The target was a bacterial DUF1203 domain-containing protein.

Target sequence: MQRIPCPNFVDARIDAMHLAVDMKTLNFQIVLLATDVAEAARRAAAAGAPDHGVVIADSPNGFPCRHCLRWAQPGERVILFPYAAIPAGRPYSESGPIFVHAEPCERYRATRVYPSAFRNGRVFRAYNANYDMIDAEVVNGSEPEAVVEKLLQNPETAFVHARSVTHGCYTFGVERI

Starting minibinder sequence: MTAEEAAKRMEKVKERNRKLYPGLGDDALIYYILFFLENGKDKDAAKWIKRMLDNPPDYLEEEDKKILEKFVKAVE

The two are predicted to dock like this:
């Protein structure tokens, strides 16, 4: 029997259920660029490394940082550098440029929650343990969690990459817990 | 074909990417190519332009390809 007044207890329980539904607690984890990779990119850019560019963001939706998973805002400096998200030796697995904030930023920590900045405009690519792409699905809308869950239901899927829908640039990874 | 002419073409490519895919993020390769072109690193720019030409995105038109191919050939 519910002894708590319906609005108060239901609100607390509904809030927890609502948060879980709204945040959609994943059975999977978000895999981020390592902080030491971002720090190395910052050091290399400061040292004038020829393959590390410093760019000033000129739009609010052009420059996703792979460390904090937020869009760099106009006027913020980002480092543009080559990163190999898939090991060399595969077709189309050569390193490609990604962005990180030039100023230190906090790594995305809510790894059981899908990052709110990337709910649209991603393609999910599922890979097997040999780094072959075995499936892909575009996400345009509010259901990216369901797409990830579907791709990871295939037992051959070892990991998933979220990549830009436009050119396939690596954004973040997803793995089973 | 000069780095300046290639950079002007890449700015048009950047604008087209934004018009076709508003709010979905710019292709980082466009900025990498522009970075090299604008910093006198023509051989690096040509390498990455060739990568783009080998797997052209849908916002890259035939005129873009012709101009960028001339730049790559001039640098090679």
């Amino acid at each position: 029997m519910q002894r708590i007044p319906c609005p108060n207890f239901v609100d607390a329980r509904i809030d927890a259920m609502h948060l879980a539904v709204d945040m959609k607690t994943l059975n999977f984890q978000i895999v981020l660029l390592a902080t030491d990779v971002a720090e190395a990119a910052r050091r290399a850019a400061a040292a004038g490394a020829p393959d590390h560019g410093v760019v000033i963001a000129d739009s609010p939706n052009g420059f996703p940082c792979r460390h904090c998973l937020r869009w760099a805002q106009p006027g913020e400096r980002v480092i543009l550098f080559p990163y190999a998200a898939i090991p060399a030796g595969r077709p189309y697995s050569e390193s490609g440029p990604i962005f990180v904030h030039a100023e230190p930023c906090e790594r995305y920590r809510a790894t059981r929650v899908y990052p709110s900045a990337f709910r649209n405009g991603r393609v999910f690519r599922a890979y097997n343990a040999n780094y072959d792409m075995i499936d892909a699905e575009v996400v345009n809308g509010s259901e990216p969690e369901a797409v990830v869950e579907k791709l990871l239901q295939n037992p051959e899927t070892a990991f998933v990459h979220a990549r830009s829908v436009t050119h396939g640039c690596y954004t973040f990874g997803v793995e089973r817990i | 074909m000069t780095a300046e002419e290639a950079a002007k073409r890449m700015e048009k490519v950047k604008e087209r990417n934004r018009k076709l895919y508003p709010g979905l993020g710019d292709d980082a390769l466009i900025y990498y190519i522009l970075f090299f072109l604008e910093n006198g690193k023509d051989k690096d720019a040509a390498k990455w332009i060739k990568r783009m030409l080998d797997n052209p995105p849908d916002y890259l038109e035939e005129e873009d390809k012709k101009i960028l191919e001339k730049f790559v050939k001039a640098v090679e």

All structures and binding outcomes described here were predicted computationally rather than measured.

## Candidate 1: Y32H

The binder's Y32, in helix 2, lay against target D51, L80 and P97 and hydrogen-bonded to the D51 backbone. With Y32H, predicted affinity was far lower than for the starting design, and the binder could not be placed reliably. The smaller, more polar histidine probably could not both cover this hydrophobic patch and reach the backbone.

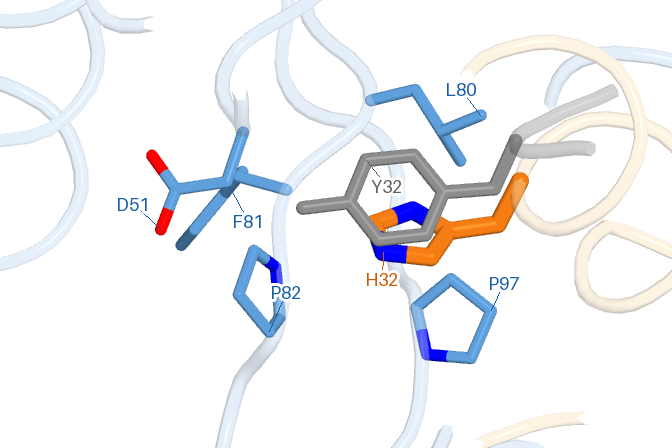
Y32H near target D51, L80 and P97, with the old side chain gray, the new one orange and target residues blue. Only one of the repeated predictions is pictured each time, with dashes for its possible hydrogen bonds; the text counts only contacts that most of the models share.

## Candidate 2: K14S

K14S replaced a helix 1 lysine that formed a salt bridge with target D58. Predicted affinity decreased sharply, so the starting design remained the current lead. No dependable binding arrangement emerged, perhaps because a short, neutral serine cannot supply that charge pairing.

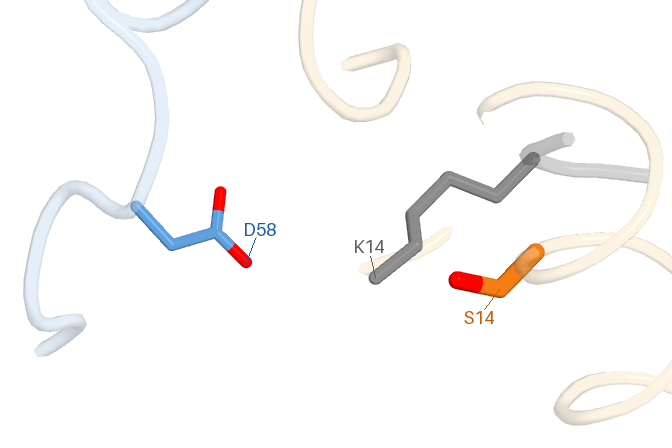
K14S beside target D58.

## Candidate 3: N17K and G23A

N17K changed a helix 1 residue that grazed target T166, and G23A a loop residue that brushed target N61. Predicted affinity increased, and both swaps were carried forward. K17 rested against T166, while A23 made no lasting contact. Among other shifts, binder D26 gained a salt bridge with target R66 and escaped the like charge of target D58. This rearrangement may explain the gain, although neither swap can be credited alone.

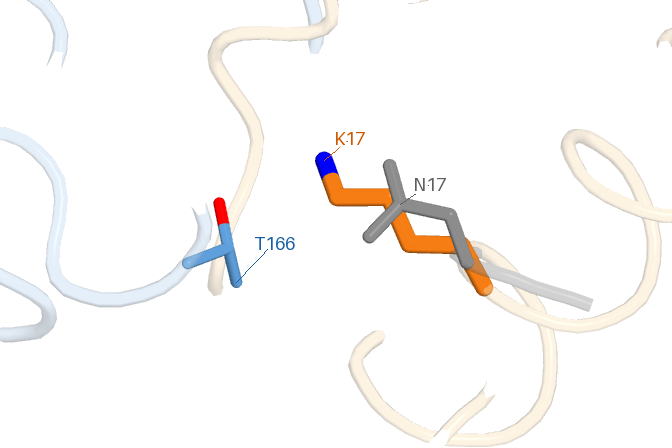
N17K beside target T166.

## Candidate 4: D26F

In the current lead, loop residue D26 formed salt bridges with target R66 and R122, touched P64 and S164, and shared a backbone hydrogen bond with G62. D26F gave a much lower predicted affinity and no convincing complex. The ring removed the charge facing the arginines and may also have crowded the site.

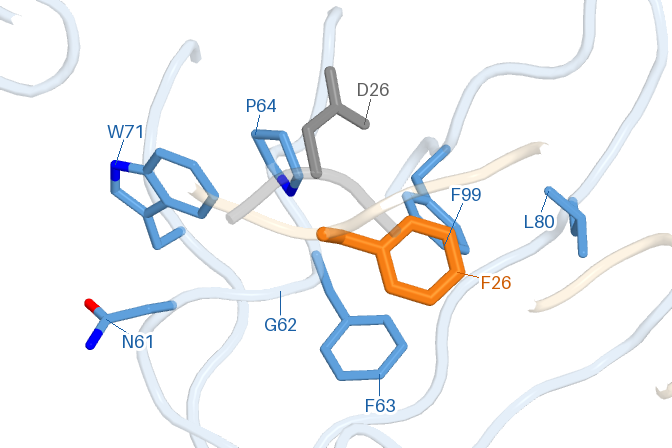
D26F laid onto the earlier design's pose, near target G62, P64 and W71.

## Candidate 5: D26A

D26A trimmed the same arginine-paired aspartate to a methyl group. Predicted affinity decreased, though less severely. A26 kept the backbone bond to target G62 and touched target F63, but the salt bridges were gone. Since alanine adds no bulk, the charge itself probably mattered.

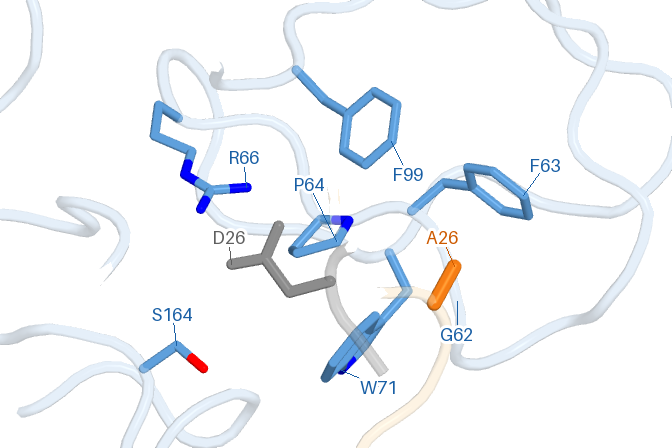
D26A near target G62, F63 and R66.

## Candidate 6: D26Y and Y59F

D26Y again replaced the aspartate facing the target's arginines, while Y59F altered a loop tyrosine that touched target T166 and hydrogen-bonded to H167. Together they lowered predicted affinity greatly and left the binder's placement uncertain. Losing D26 could account for this, but the cost of removing the Y59 hydroxyl was not isolated.

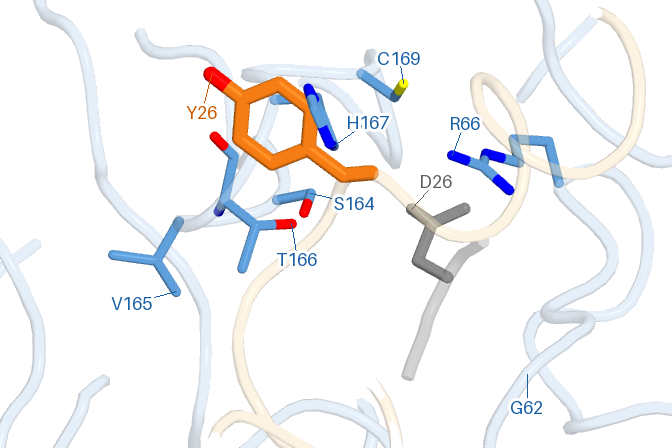
D26Y superimposed on the earlier design's pose, near target R66, S164 and H167.

## Candidate 7: K14S

K14S was now applied to the current lead, in which K14 still paired with target D58. Predicted affinity was again far lower. S14 held no stable contact, and binder P57 and Y59 lost their packing on target H167 and T166, respectively. The salt bridge may therefore have helped orient the whole binder.

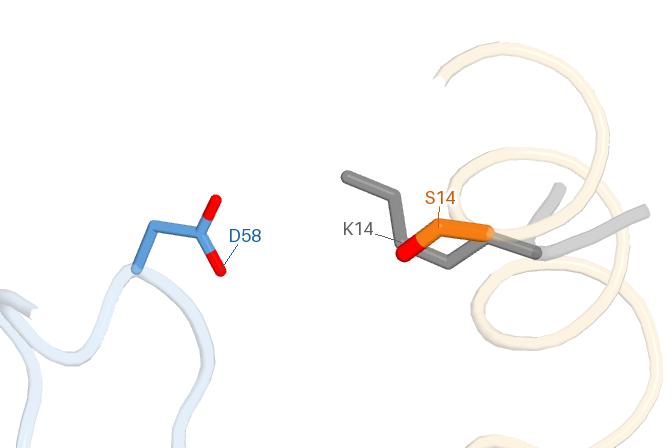
K14S with target D58.

## Candidate 8: K17L

K17L put leucine in place of the lysine resting on target T166. A large decrease in predicted affinity followed. L17 did not engage the target consistently, and the salt bridges from binder R18 to target D58 and binder D26 to target R66 disappeared. A branched hydrocarbon apparently suited this position less well than polar asparagine or lysine.

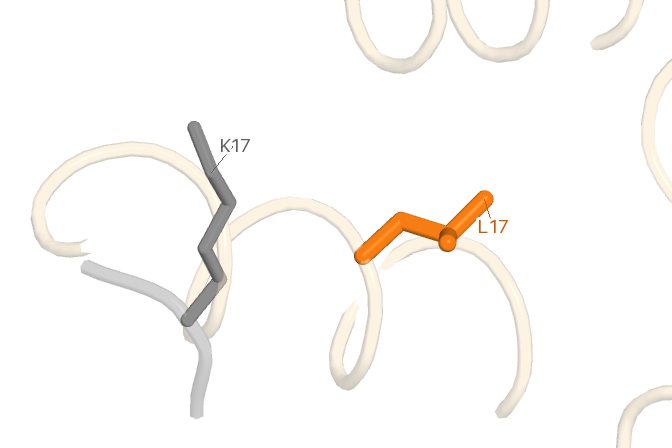
K17L with the old binder laid onto the new pose and no target residue close enough to draw.

## Candidate 9: D26L

D26L exchanged the aspartate bridging target R66 and R122 for a hydrophobic residue of similar shape. Predicted affinity decreased steeply, and no reliable complex was obtained. Alongside the milder loss with alanine, this suggested that removing the charge was costly and that added bulk compounded the cost.

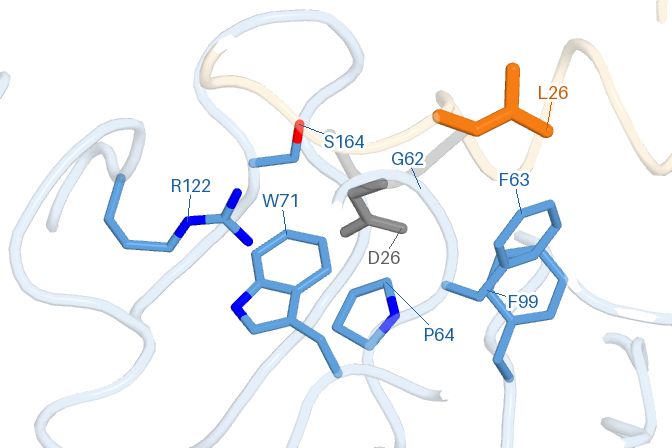
D26L laid onto the earlier design's pose, near target P64, R122 and S164.

## Candidate 10: L24D

The binder's loop residue L24 sat against target G121 and V165. Predicted affinity was higher with L24D, which became part of the current lead. D24 stayed against G121 and added a salt bridge with target R122 and a hydrogen bond to target S164. A carboxylate likely satisfied polar partners that leucine could not use.

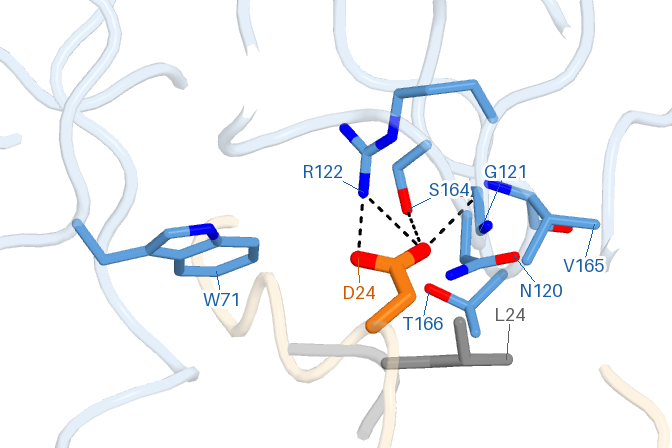
L24D among target G121, R122 and S164.

## Candidate 11: K41Y

K41Y changed a loop lysine that only skimmed target P50. Predicted affinity was essentially unchanged, and the swap was not kept. Tyrosine made the same marginal contact, as might be expected at the rim of an interface.

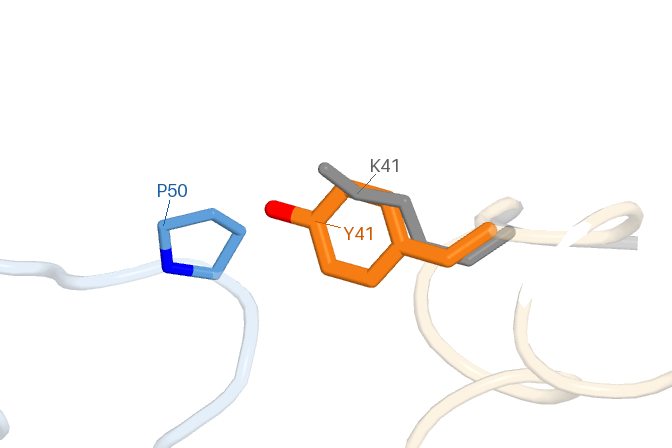
K41Y beside target P50.

## Candidate 12: Y21F

Y21F removed the hydroxyl from a loop tyrosine lying against target T166. Predicted affinity held steady, and the current lead retained Y21. Phenylalanine preserved the contact, implying that the hydroxyl contributed little.

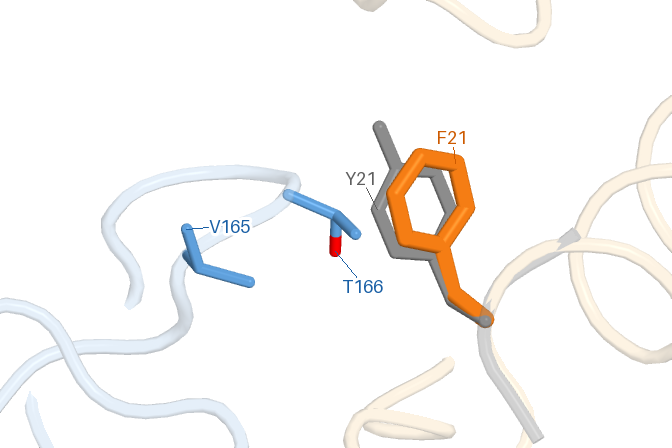
Y21F near target V165 and T166.

## Candidate 13: A28S

A28, in the binder's helix 2, nestled against target P97 and F99. A28S left predicted affinity about the same and was not adopted. Serine kept that packing and hydrogen-bonded to the P97 backbone, a gain perhaps offset by the cost of taking its hydroxyl out of water.

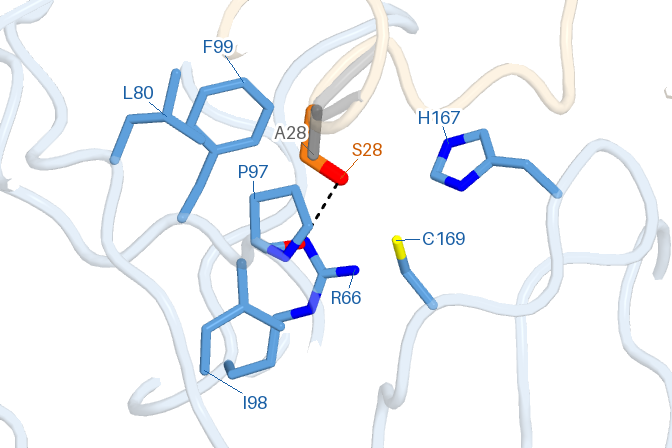
A28S near target P97 and F99.

## Candidate 14: Y21M and D27W

Y21M replaced the ring touching target T166, and D27W a loop aspartate whose backbone bonded to that of target G62. Predicted affinity was lower for the pair. M21 still touched T166, and W27 kept the backbone bond while covering target S59, G62 and F63. However, binder K17 and D24 lost their packing on target T166 and G121, respectively. Either swap could have displaced them.

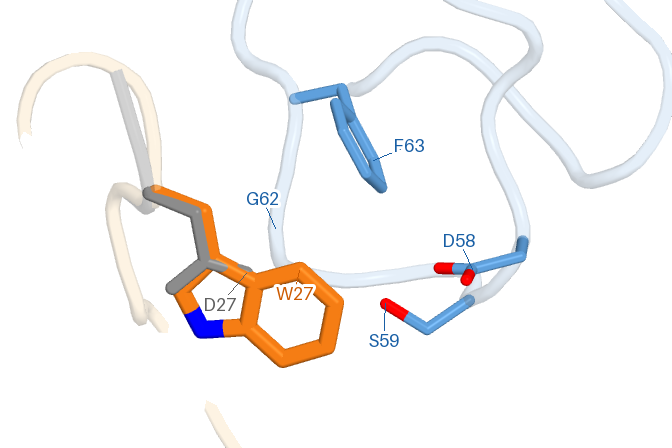
D27W near target S59, G62 and F63.

## Candidate 15: D27L

D27L alone changed the aspartate that met target G62 through its backbone. Predicted affinity increased, making this candidate the current lead. L27 preserved that bond and settled against target G62 and F63, while binder K17 gained a hydrogen bond to target T166. A moderately sized hydrophobic group probably matched the F63 ring better than a carboxylate did.

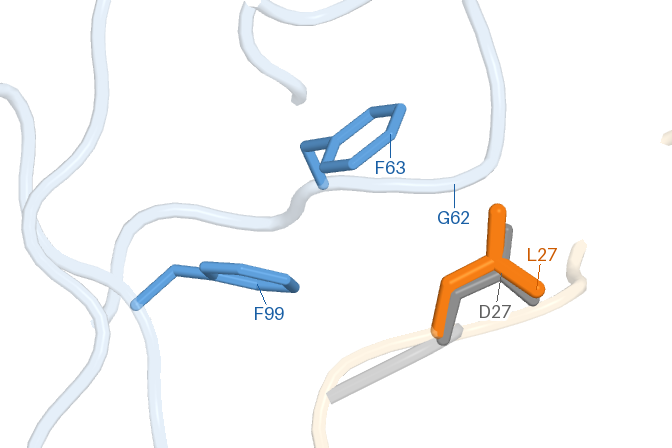
D27L near target G62, F63 and F99.

## Candidate 16: Y31E

The binder's Y31, in helix 2, contacted target V55 and F63 and hydrogen-bonded to D58. Y31E made little difference to predicted affinity and was not retained. E31 lay against target F63 and F99, with its negative charge close to D58. A regained salt bridge between binder K14 and target D58 may have balanced that repulsion.

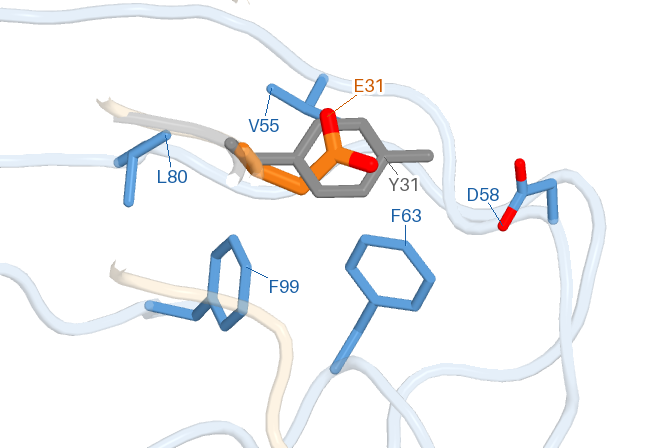
Y31E among target V55, D58, F63 and F99.

## Candidate 17: P22L and A28P

P22L replaced a loop proline whose backbone hydrogen-bonded to target N61, and A28P the alanine against target P97 and F99. Predicted affinity was much lower. L22 kept the bond and P28 extended its contacts to target I98 and C169, so the contacts did not explain the loss. Removing or introducing proline may have disturbed the binder's backbone.

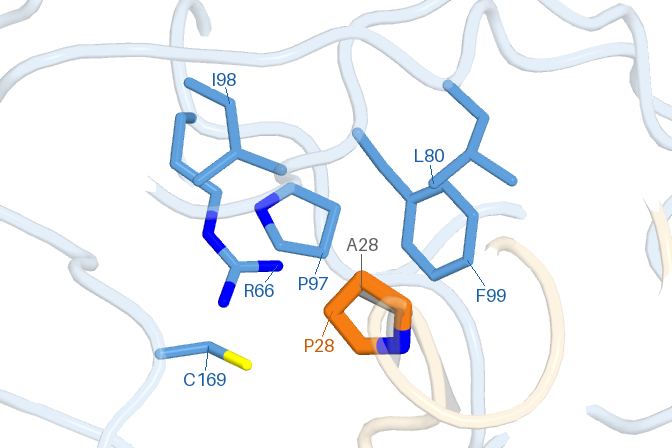
A28P near target P97, I98, F99 and C169.

## The resulting design

Candidate 15 was the best overall, combining N17K, G23A, L24D and D27L for a far higher predicted affinity than the starting design.

Final sequence: MTAEEAAKRMEKVKERKRKLYPADGDLALIYYILFFLENGKDKDAAKWIKRMLDNPPDYLEEEDKKILEKFVKAVE

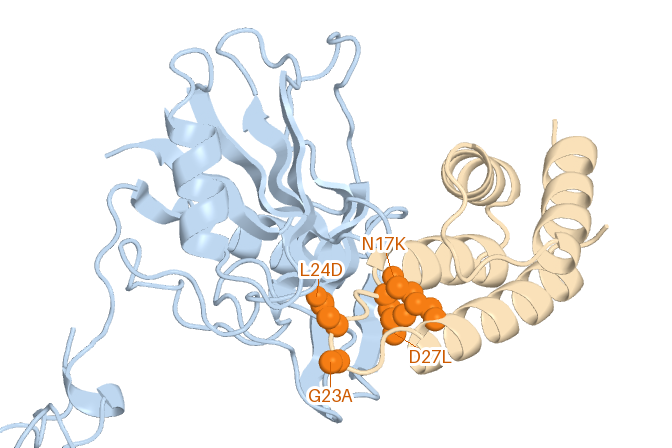
The final complex, with the target pale blue, the binder pale orange and side chains that differ from the start as orange spheres.

The predictions favor a binder loop with aspartates at 24 and 26, facing the target surface around R66 and R122, and leucine at 27 against target F63. In helix 2, they favor a small residue at 28 against target P97 and F99, and tyrosine at 32 across target D51, L80 and P97. In helix 1, they favor lysine at 17 beside target T166 and at 14 near target D58, although the K14 salt bridge was absent from the final model.

Binder positions 21, 31 and 41 tolerated the single swaps tried. The predictions argue against hydrophobic residues at 26, histidine at 32, serine at 14, leucine at 17, and the pairings of Y21M with D27W and P22L with A28P.